Target, a YCII-related domain-containing protein from Mucorineae: MLNKLISCSGFRQVTRRCFTTNGLVLDKKQFVVVVKDYEDSECLQRRLEIREKHLSKAHDAKDNGTLLAGGAILDDHASGKMKGSVLLVSAGSPEEVETMIKSDPYYKAKVWESWRIHPIKLAIGF

Starting nanobody, numbered sequentially along the chain: EVQLVESGGGLVQPGGSLRLSCTASGMISNILFMGWYRQAPGNQRELAATIISDGEKIYADSVKGRFTISRDKNTVYLQMNSLKPEDTAVYYCHLLIRSSRGLETDYWGQGTQVTVSS

Predicted structure:
């Protein structure tokens, strides 16, 4: 244990579960987020106008492990009209998830109106 | 592989008209969106007009009443009337397809220049 901790002594990272020199904070949890879009007739237009920025941020989040999967919630598969979003995320707390949602281009552009965050434990992964 | 071939751009005086066309070829199924985005110098690419899978047409506010989008199978058209200098941009054909596995893929054309100047 000491040899796994000595490289961390006297530094702030020593207090954060420092078990290896390449160690990550390993108390991340998984959540599913169900997001509802605003219901006004112009919301879909706002969504399409900001979509490229949203996808860019989503891809960055996927690359760094914060977003596990994401997609649109549809009214039905025949029309394919987007009505919301579903996200599988890795974060330390529901509060971190809420911060992530409020920083998203869809929240800032008034596409995302409300959401529910559920803690989950994935049994079968990606 | 999907390919998008755009045509119809050019130079036009304010108040004039242009018609853009874009034909998609390749293995195309389950089109979700097909339409046009545009990018003026120094700006981010923005929606101009698109048709979604149920046939609904969506326009940016800046082009409503002046632009008309239409689609015939794998070809989308943008009729641009009452053109203004602020419509000057590269116009990109955009196609969103959903695969049989439910994944979405965006395809973009090479762009066609529209210039509106006196």
């Amino acid at each position: 244990m000491l040899n796994k901790l000595i490289s961390c002594s006297g530094f702030r990272q020593v207090t954060r579960r420092c078990f290896t020199t390449n160690g990550l904070v390993l108390d991340k949890k998984q959540f599913v987020v169900v997001v509802k879009d605003y219901e006004d007739s112009e919301c879909l237009q706002r969504r399409l106008e900001i979509r490229e920025k949203h996808l860019s941020k989503a891809h960055d989040a996927k690359d760094n492990g914060t977003l596990l999967a994401g997609g649109a919630i549809l009214d039905d598969h025949a029309s394919g009209k987007m009505k919301g979003s579903v996200l599988l995320v890795s974060a330390g707390s529901p509060e971190e998830v809420e911060t992530m949602i409020k920083s998203d281009p869809y929240y800032k552009a008034k596409v995302w109106e409300s959401w529910r965050i559920h803690p989950i434990k994935l049994a079968i992964g990606f | 592989e999907v390919q998008l071939v755009e045509s119809g751009g050019g130079l036009v005086q304010p108040g004039g008209s242009l018609r853009l066309s874009c034909t998609a070829s390749g293995m195309i199924s389950n089109i979700l969106f097909m339409g046009w985005y545009r990018q003026a110098p120094g700006n981010q690419r923005e929606l101009a007009a698109t048709i979604i899978s149920d046939g609904e047409k969506i326009y940016a506010d800046s082009v409503k009443g002046r632009f008309t989008i239409s689609r015939d199978k794998n070809t989308v058209y943008l009729q641009m009337n009452s053109l203004k200098p602020e419509d000057t941009a590269v116009y990109y054909c955009h196609l969103l397809i959903r695969s049989s596995r439910g994944l979405e893929t965006d395809y973009w054309g090479q762009g066609t220049q529209v210039t509106v100047s006196s």

All structures and binding effects described here are computed, not measured.

## Trial 1

Problem: In the binder's CDR3, E104 forms a salt bridge with target R51. What does E104->M do?

Solution: The replacement is predicted to stabilize the complex, and this design becomes the parent, the running best on which the next trial builds. M104 packs against target A72 and M82, while binder I52 gains contact with target L44 and binder R98 with target H77. Nonpolar packing probably repays the lost salt bridge, especially as binder D106 also pairs with R51.

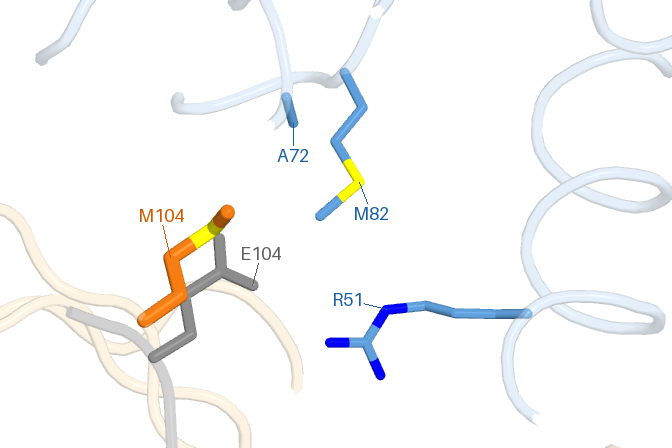
E104->M beside target R51, A72 and M82, with the old side chain gray, the new one orange and target residues blue. Each close-up shows one of several predicted models, with close polar atoms joined by dashes; the text counts only contacts that most of the models share.

## Trial 2

Problem: Binder I52, in CDR2, rests against target L44 and K81. In CDR3, L96 packs against target R51 and D106 pairs with its charge. How does I52->L/L96->P/D106->N fare?

Solution: It is predicted to destabilize the complex greatly, leaving no reliable pose. Asparagine removes a charge facing R51 and proline constrains the backbone, but their effects cannot be separated from that of the leucine.

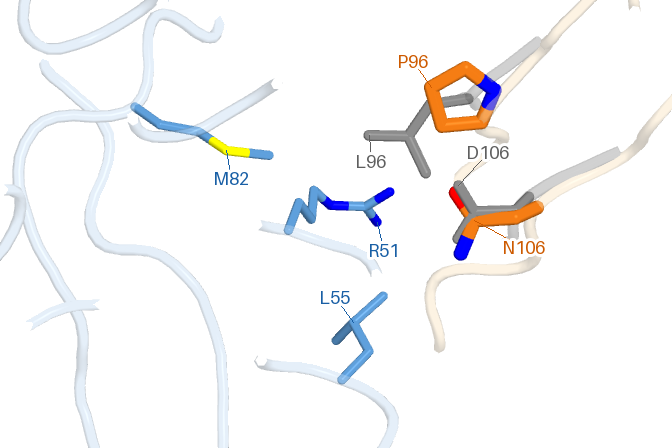
D106->N and L96->P, overlaid on the parent's pose, with target R51, L55 and M82.

## Trial 3

Problem: N30, in the binder's CDR1, has no steady contact with the target. What follows from N30->F?

Solution: The change is predicted to destabilize the complex. The ring only grazes target H77 and A78, while binder Q44 loses its hydrogen bond to target K53 and binder M104 loses contact with target A72. So little new packing apparently cannot offset these losses.

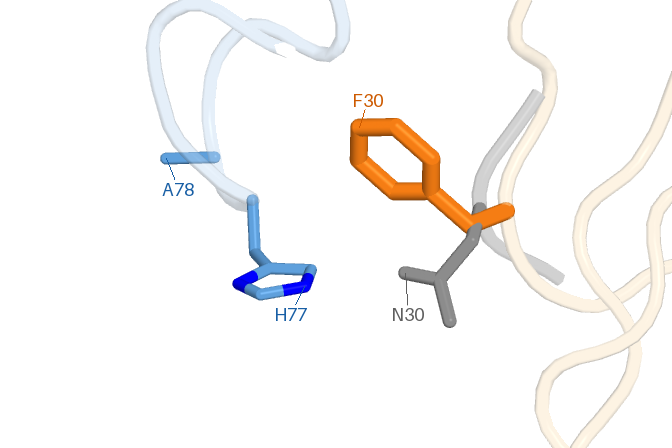
N30->F near target H77 and A78.

## Trial 4

Problem: Binder T50, in CDR2, lightly touches target L48. What is the effect of removing a methyl group with T50->S?

Solution: Destabilization is predicted. S50 still brushes L48, but contacts shift elsewhere. Binder L47 gains packing with L48, and target E42 pairs with binder K64 while nearing the like charge of binder D61. Binder Q44 and I52 stop packing against target K53 and L44, respectively. The cost may lie in this rearrangement.

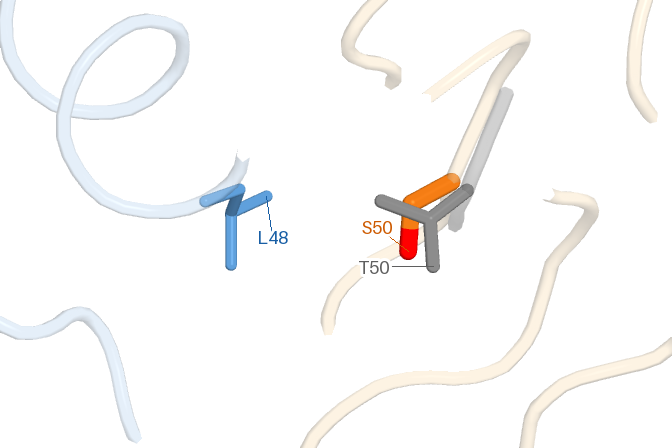
T50->S beside target L48.

## Trial 5

Problem: The ring of binder F33, in CDR1, lies against target L48 and M82. What happens with F33->I?

Solution: This single replacement is predicted to destabilize the complex severely, and no dependable pose emerges. Isoleucine is also hydrophobic, but it probably lacks the reach and flat face needed to cover both residues.

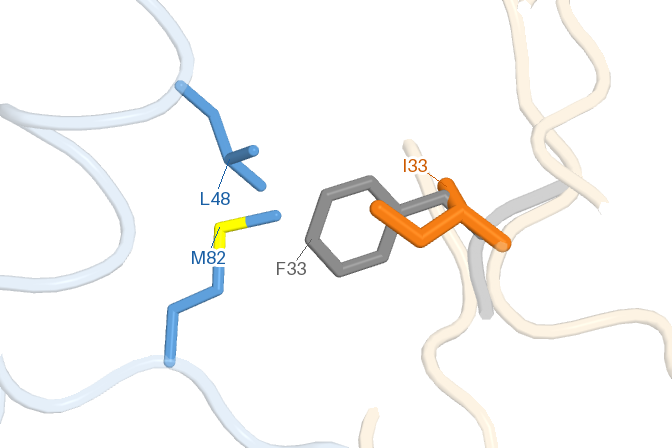
F33->I, overlaid on the parent's pose, with target L48 and M82.

## Trial 6

Problem: Binder L32, in CDR1, grazes target G80. The backbone of binder Y59, in CDR2, hydrogen-bonds to target Q45, and binder L96 packs against target R51. What does L32->E/Y59->V/L96->I do?

Solution: Together they are predicted to destabilize the complex. E32 and I96 keep the old contacts, but V59 only brushes Q45. Binder Q44, R45 and I52 also lose packing against target K53, E52 and L44, respectively. The interface seems to loosen, though no one replacement can be blamed.

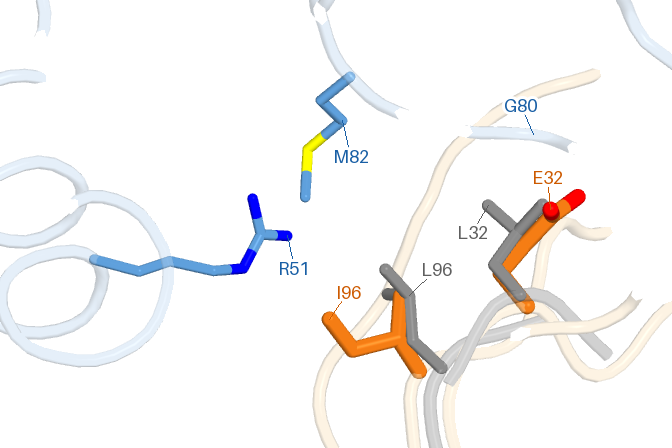
L96->I and L32->E with target R51, G80 and M82.

## Trial 7

Problem: Binder T50 skims target L48, binder I52 contacts target L44 and K81, and binder D106 pairs with target R51. How does T50->I/I52->M/D106->H fare?

Solution: The model predicts strong destabilization and finds no trustworthy pose. Histidine cannot supply the negative charge facing R51, and the two CDR2 replacements may also disturb the fit.

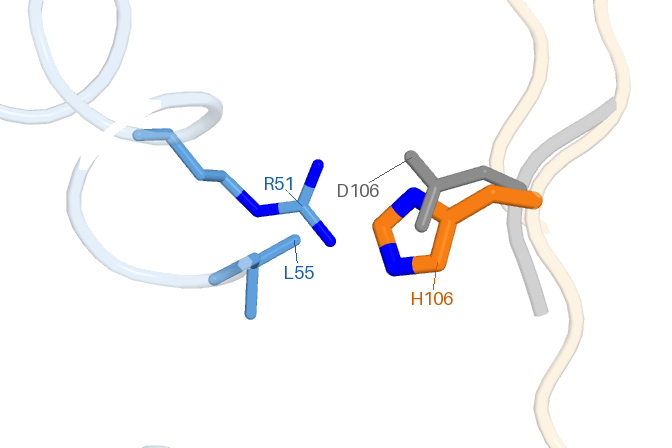
D106->H, overlaid on the parent's pose, with target R51 and L55.

## Trial 8

Problem: Binder I58, in CDR2, packs against the target helix at L44 and Q45. What comes of I58->M?

Solution: Methionine here is predicted to destabilize the complex. It keeps both contacts and reaches target L48, but binder I52 loses target L44 and binder D61 loses its hydrogen bond to Q45. The longer, more flexible side chain may gain its contact at its neighbours' expense.

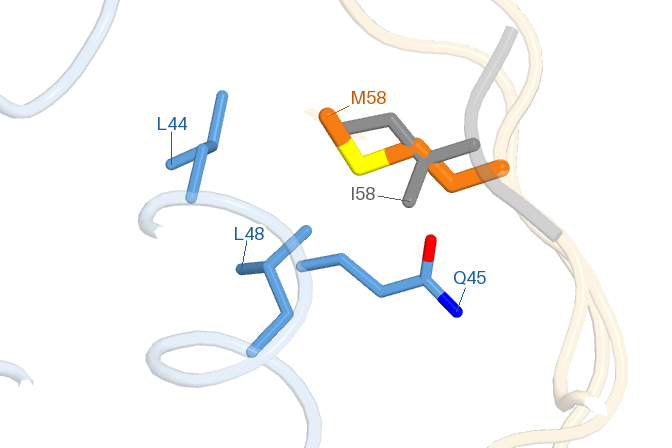
I58->M with target L44, Q45 and L48.

## Trial 9

Problem: Binder S53, in CDR2, hydrogen-bonds to the backbone of target S79, while binder L96 and D106 both engage target R51. What is the effect of S53->T/L96->Y/D106->E?

Solution: A large destabilization is predicted, with no well-defined pose. The hydroxyl at 53 and the charge at 106 are retained, but all three side chains grow. Crowding around R51 is one possible cause.

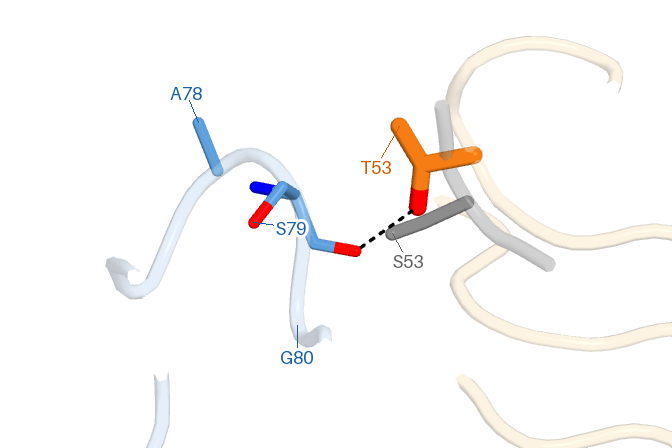
S53->T beside target A78, S79 and G80.

## Trial 10

Problem: Binder I52 lies against target L44 and K81, binder S53 bonds to the backbone of target S79, and binder D106 pairs with target R51. What follows from I52->F/S53->A/D106->P?

Solution: The set is predicted to destabilize the complex sharply, and the binder cannot be placed with confidence. It removes a hydroxyl and a charge that both had partners, and adds bulk at 52. Any of these could contribute.

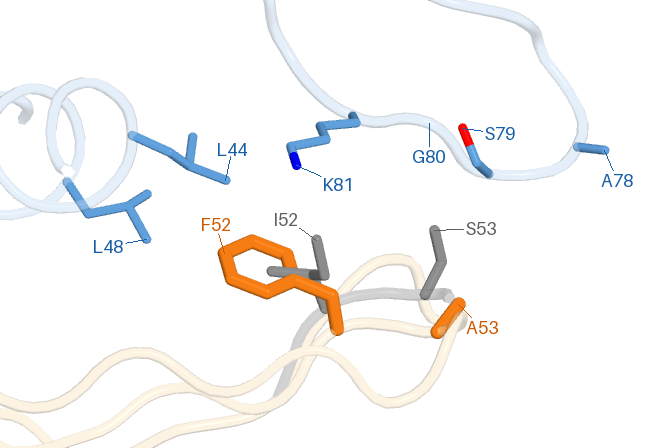
I52->F and S53->A, overlaid on the parent's pose, with target L44, L48 and A78 to K81.

## Trial 11

Problem: Binder L32 and T50 lightly touch target G80 and L48, respectively, and binder S53 bonds to the backbone of target S79. What does L32->Y/T50->S/S53->K do?

Solution: The combination is predicted to stabilize the complex and becomes the parent. Y32 packs against G80, where the lack of a side chain lets a ring approach. Binder K53 hydrogen-bonds to the backbone of target H77 and lies along A78 and S79, while S50 still grazes L48. Binder Q44, R45 and R98 lose packing against target K53, E52 and H77, respectively. Since T50->S alone was unfavorable, the loop contacts of positions 32 and 53 are the likelier source of the gain, though neither is tested alone.

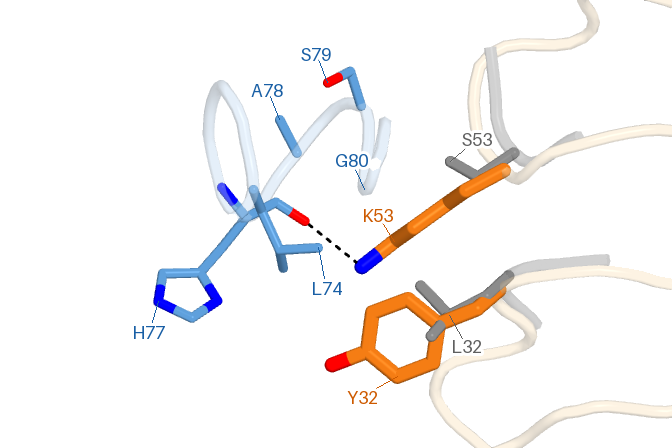
S53->K and L32->Y with target L74 and H77 to G80.

## Trial 12

Problem: Binder E56, in CDR2, forms a salt bridge with target K81. What happens with E56->F?

Solution: It is predicted to destabilize the complex markedly. F56 finds no lasting contact with the target. Unlike the replacement at 104, this one gives up a salt bridge without gaining packing, which probably explains the cost.

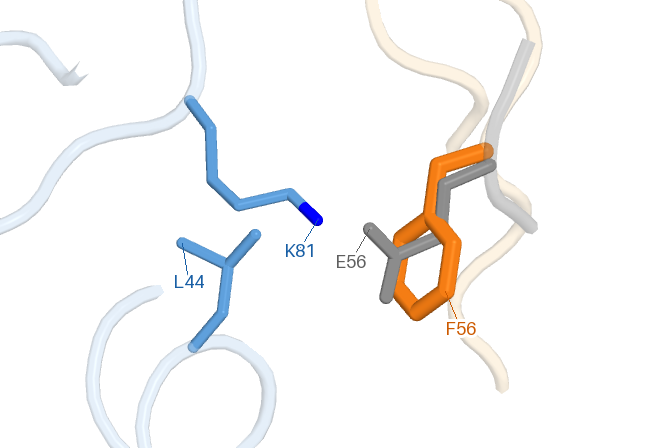
E56->F near target L44 and K81.

## Trial 13

Problem: Binder D106 is salt-bridged to target R51. What is the effect of D106->E on its own?

Solution: Although the charge is kept, the prediction is severe destabilization with no reliable pose. One extra methylene probably misplaces the carboxylate. This suggests that changes at 106 also contributed to the outcomes of trials 2, 7, 9 and 10.

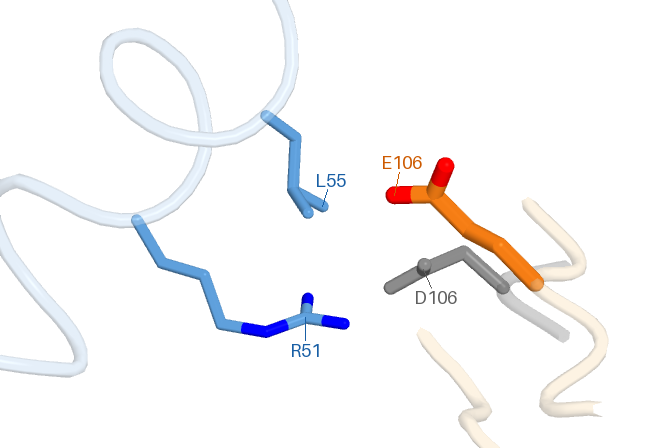
D106->E, overlaid on the parent's pose, with target R51 and L55.

## Trial 14

Problem: Binder S50 makes only glancing contact with target L48. How does S50->R fare?

Solution: Arginine is predicted to destabilize the complex greatly, and no convincing pose remains. A light contact need not mean spare room: a long, charged side chain probably fits poorly beside this leucine.

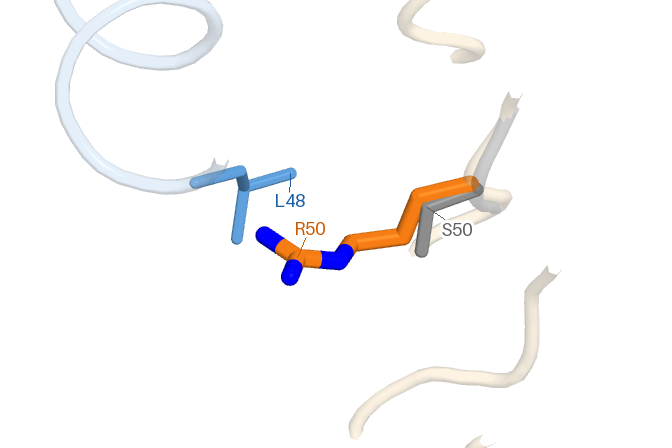
S50->R, overlaid on the parent's pose, with target L48.

## Trial 15

Problem: Binder N30 has no steady target contact in the current parent, which carries Y32, S50 and K53. What does N30->F do here?

Solution: This time it is predicted to stabilize the complex, and the design becomes the parent. F30 packs against target A78 and G80, although binder I52 loses target L44 and binder K53 loses A78. The same ring only skimmed this loop in trial 3, so the replacements from trial 11 probably help position it.

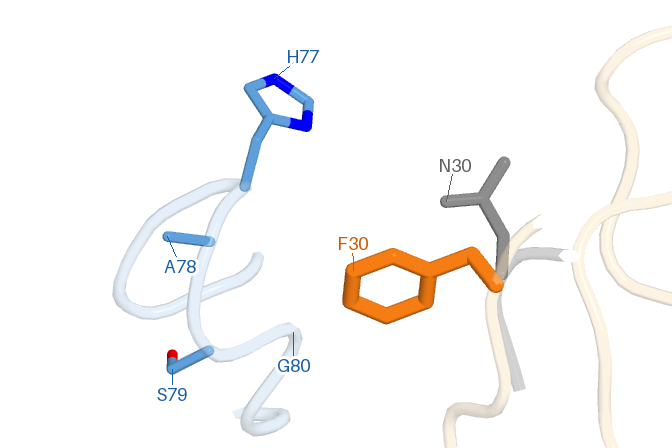
N30->F beside target H77, A78, S79 and G80.

## Trial 16

Problem: Binder Y32 rests on target G80, binder S50 brushes target L48, and the backbone of binder Y59 bonds to target Q45. What comes of Y32->M/S50->E/Y59->D?

Solution: These replacements are predicted to destabilize the complex, and the binder adopts a different pose. M32 grazes target A109, E50 forms a salt bridge with target K108, and D59 has no steady partner. Losing the ring and placing a charge beside L48 may both disfavor the original pose.

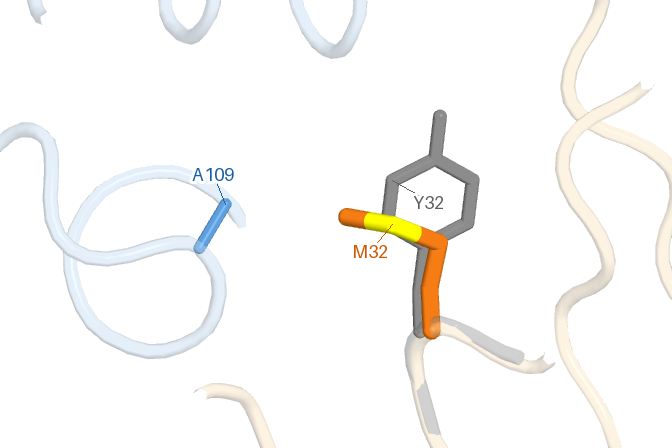
Y32->M near target A109, with the parent overlaid on the variant's pose.

## Trial 17

Problem: Binder F30 packs against target A78 and G80. What follows from F30->S?

Solution: The complex is predicted to be strongly destabilized. S30 makes no steady contact. Binder I52 regains target L44, and binder K53 regains A78 and its hydrogen bond to the backbone of target H77, but these apparently cannot make up for the ring.

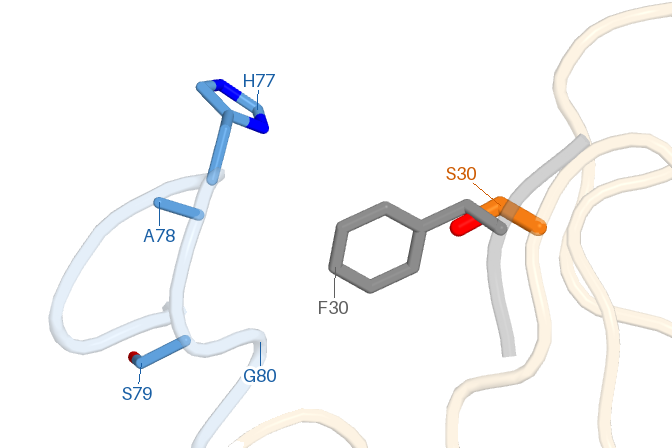
F30->S beside target H77, A78, S79 and G80.

## Trial 18

Problem: Binder F30 covers target A78 and G80, binder F33 contacts target L44, L48 and M82, and binder S50 skims L48. What does F30->N/F33->E/S50->T do?

Solution: The model predicts a large destabilization and gives no dependable pose. Positions 30 and 50 return to their starting residues, while glutamate puts a charge against a hydrophobic patch. That mismatch is a likely contributor, though it is not isolated here.

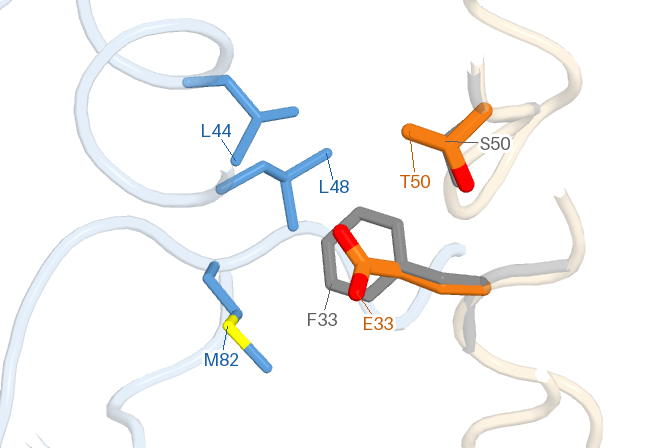
F33->E and S50->T, overlaid on the parent's pose, with target L44, L48 and M82.

## What this target wants from a binder

The best design comes from trial 15 and carries N30->F/L32->Y/T50->S/S53->K/E104->M. Its complex is predicted to be far more stable than the starting one, with a confidently modelled interface.

Final sequence: EVQLVESGGGLVQPGGSLRLSCTASGMISFIYFMGWYRQAPGNQRELAASIIKDGEKIYADSVKGRFTISRDKNTVYLQMNSLKPEDTAVYYCHLLIRSSRGLMTDYWGQGTQVTVSS

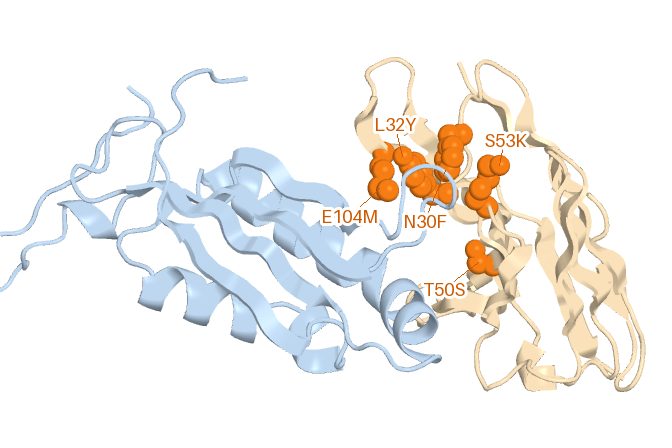
The whole final complex, with the target pale blue, the binder pale orange and side chains that differ from the start as orange spheres.

The predictions favor nonpolar cover for target L44, L48, A72 and M82, supplied by an aromatic ring at binder 33, isoleucine at 58 and methionine at 104. Along the target loop from A78 to G80, they favor phenylalanine at binder 30 in the company of Y32 and K53.

They also favor keeping two acidic binder residues: D106, whose length appears to matter, facing target R51, and E56 facing target K81. Binder L96 and I52 pack against those same two residues, respectively. The nanobody framework completes the modelled interface. Its R45 and W108 meet target E52, its Y37 and L47 meet target L48, and its D61 and K64 join the backbone of binder Y59 in hydrogen-bonding to target Q45.

The predictions argue against bulk or charge at binder 50, giving up the rings at 30 and 33, altering D106, and trading a salt bridge for a side chain that finds nothing to pack against.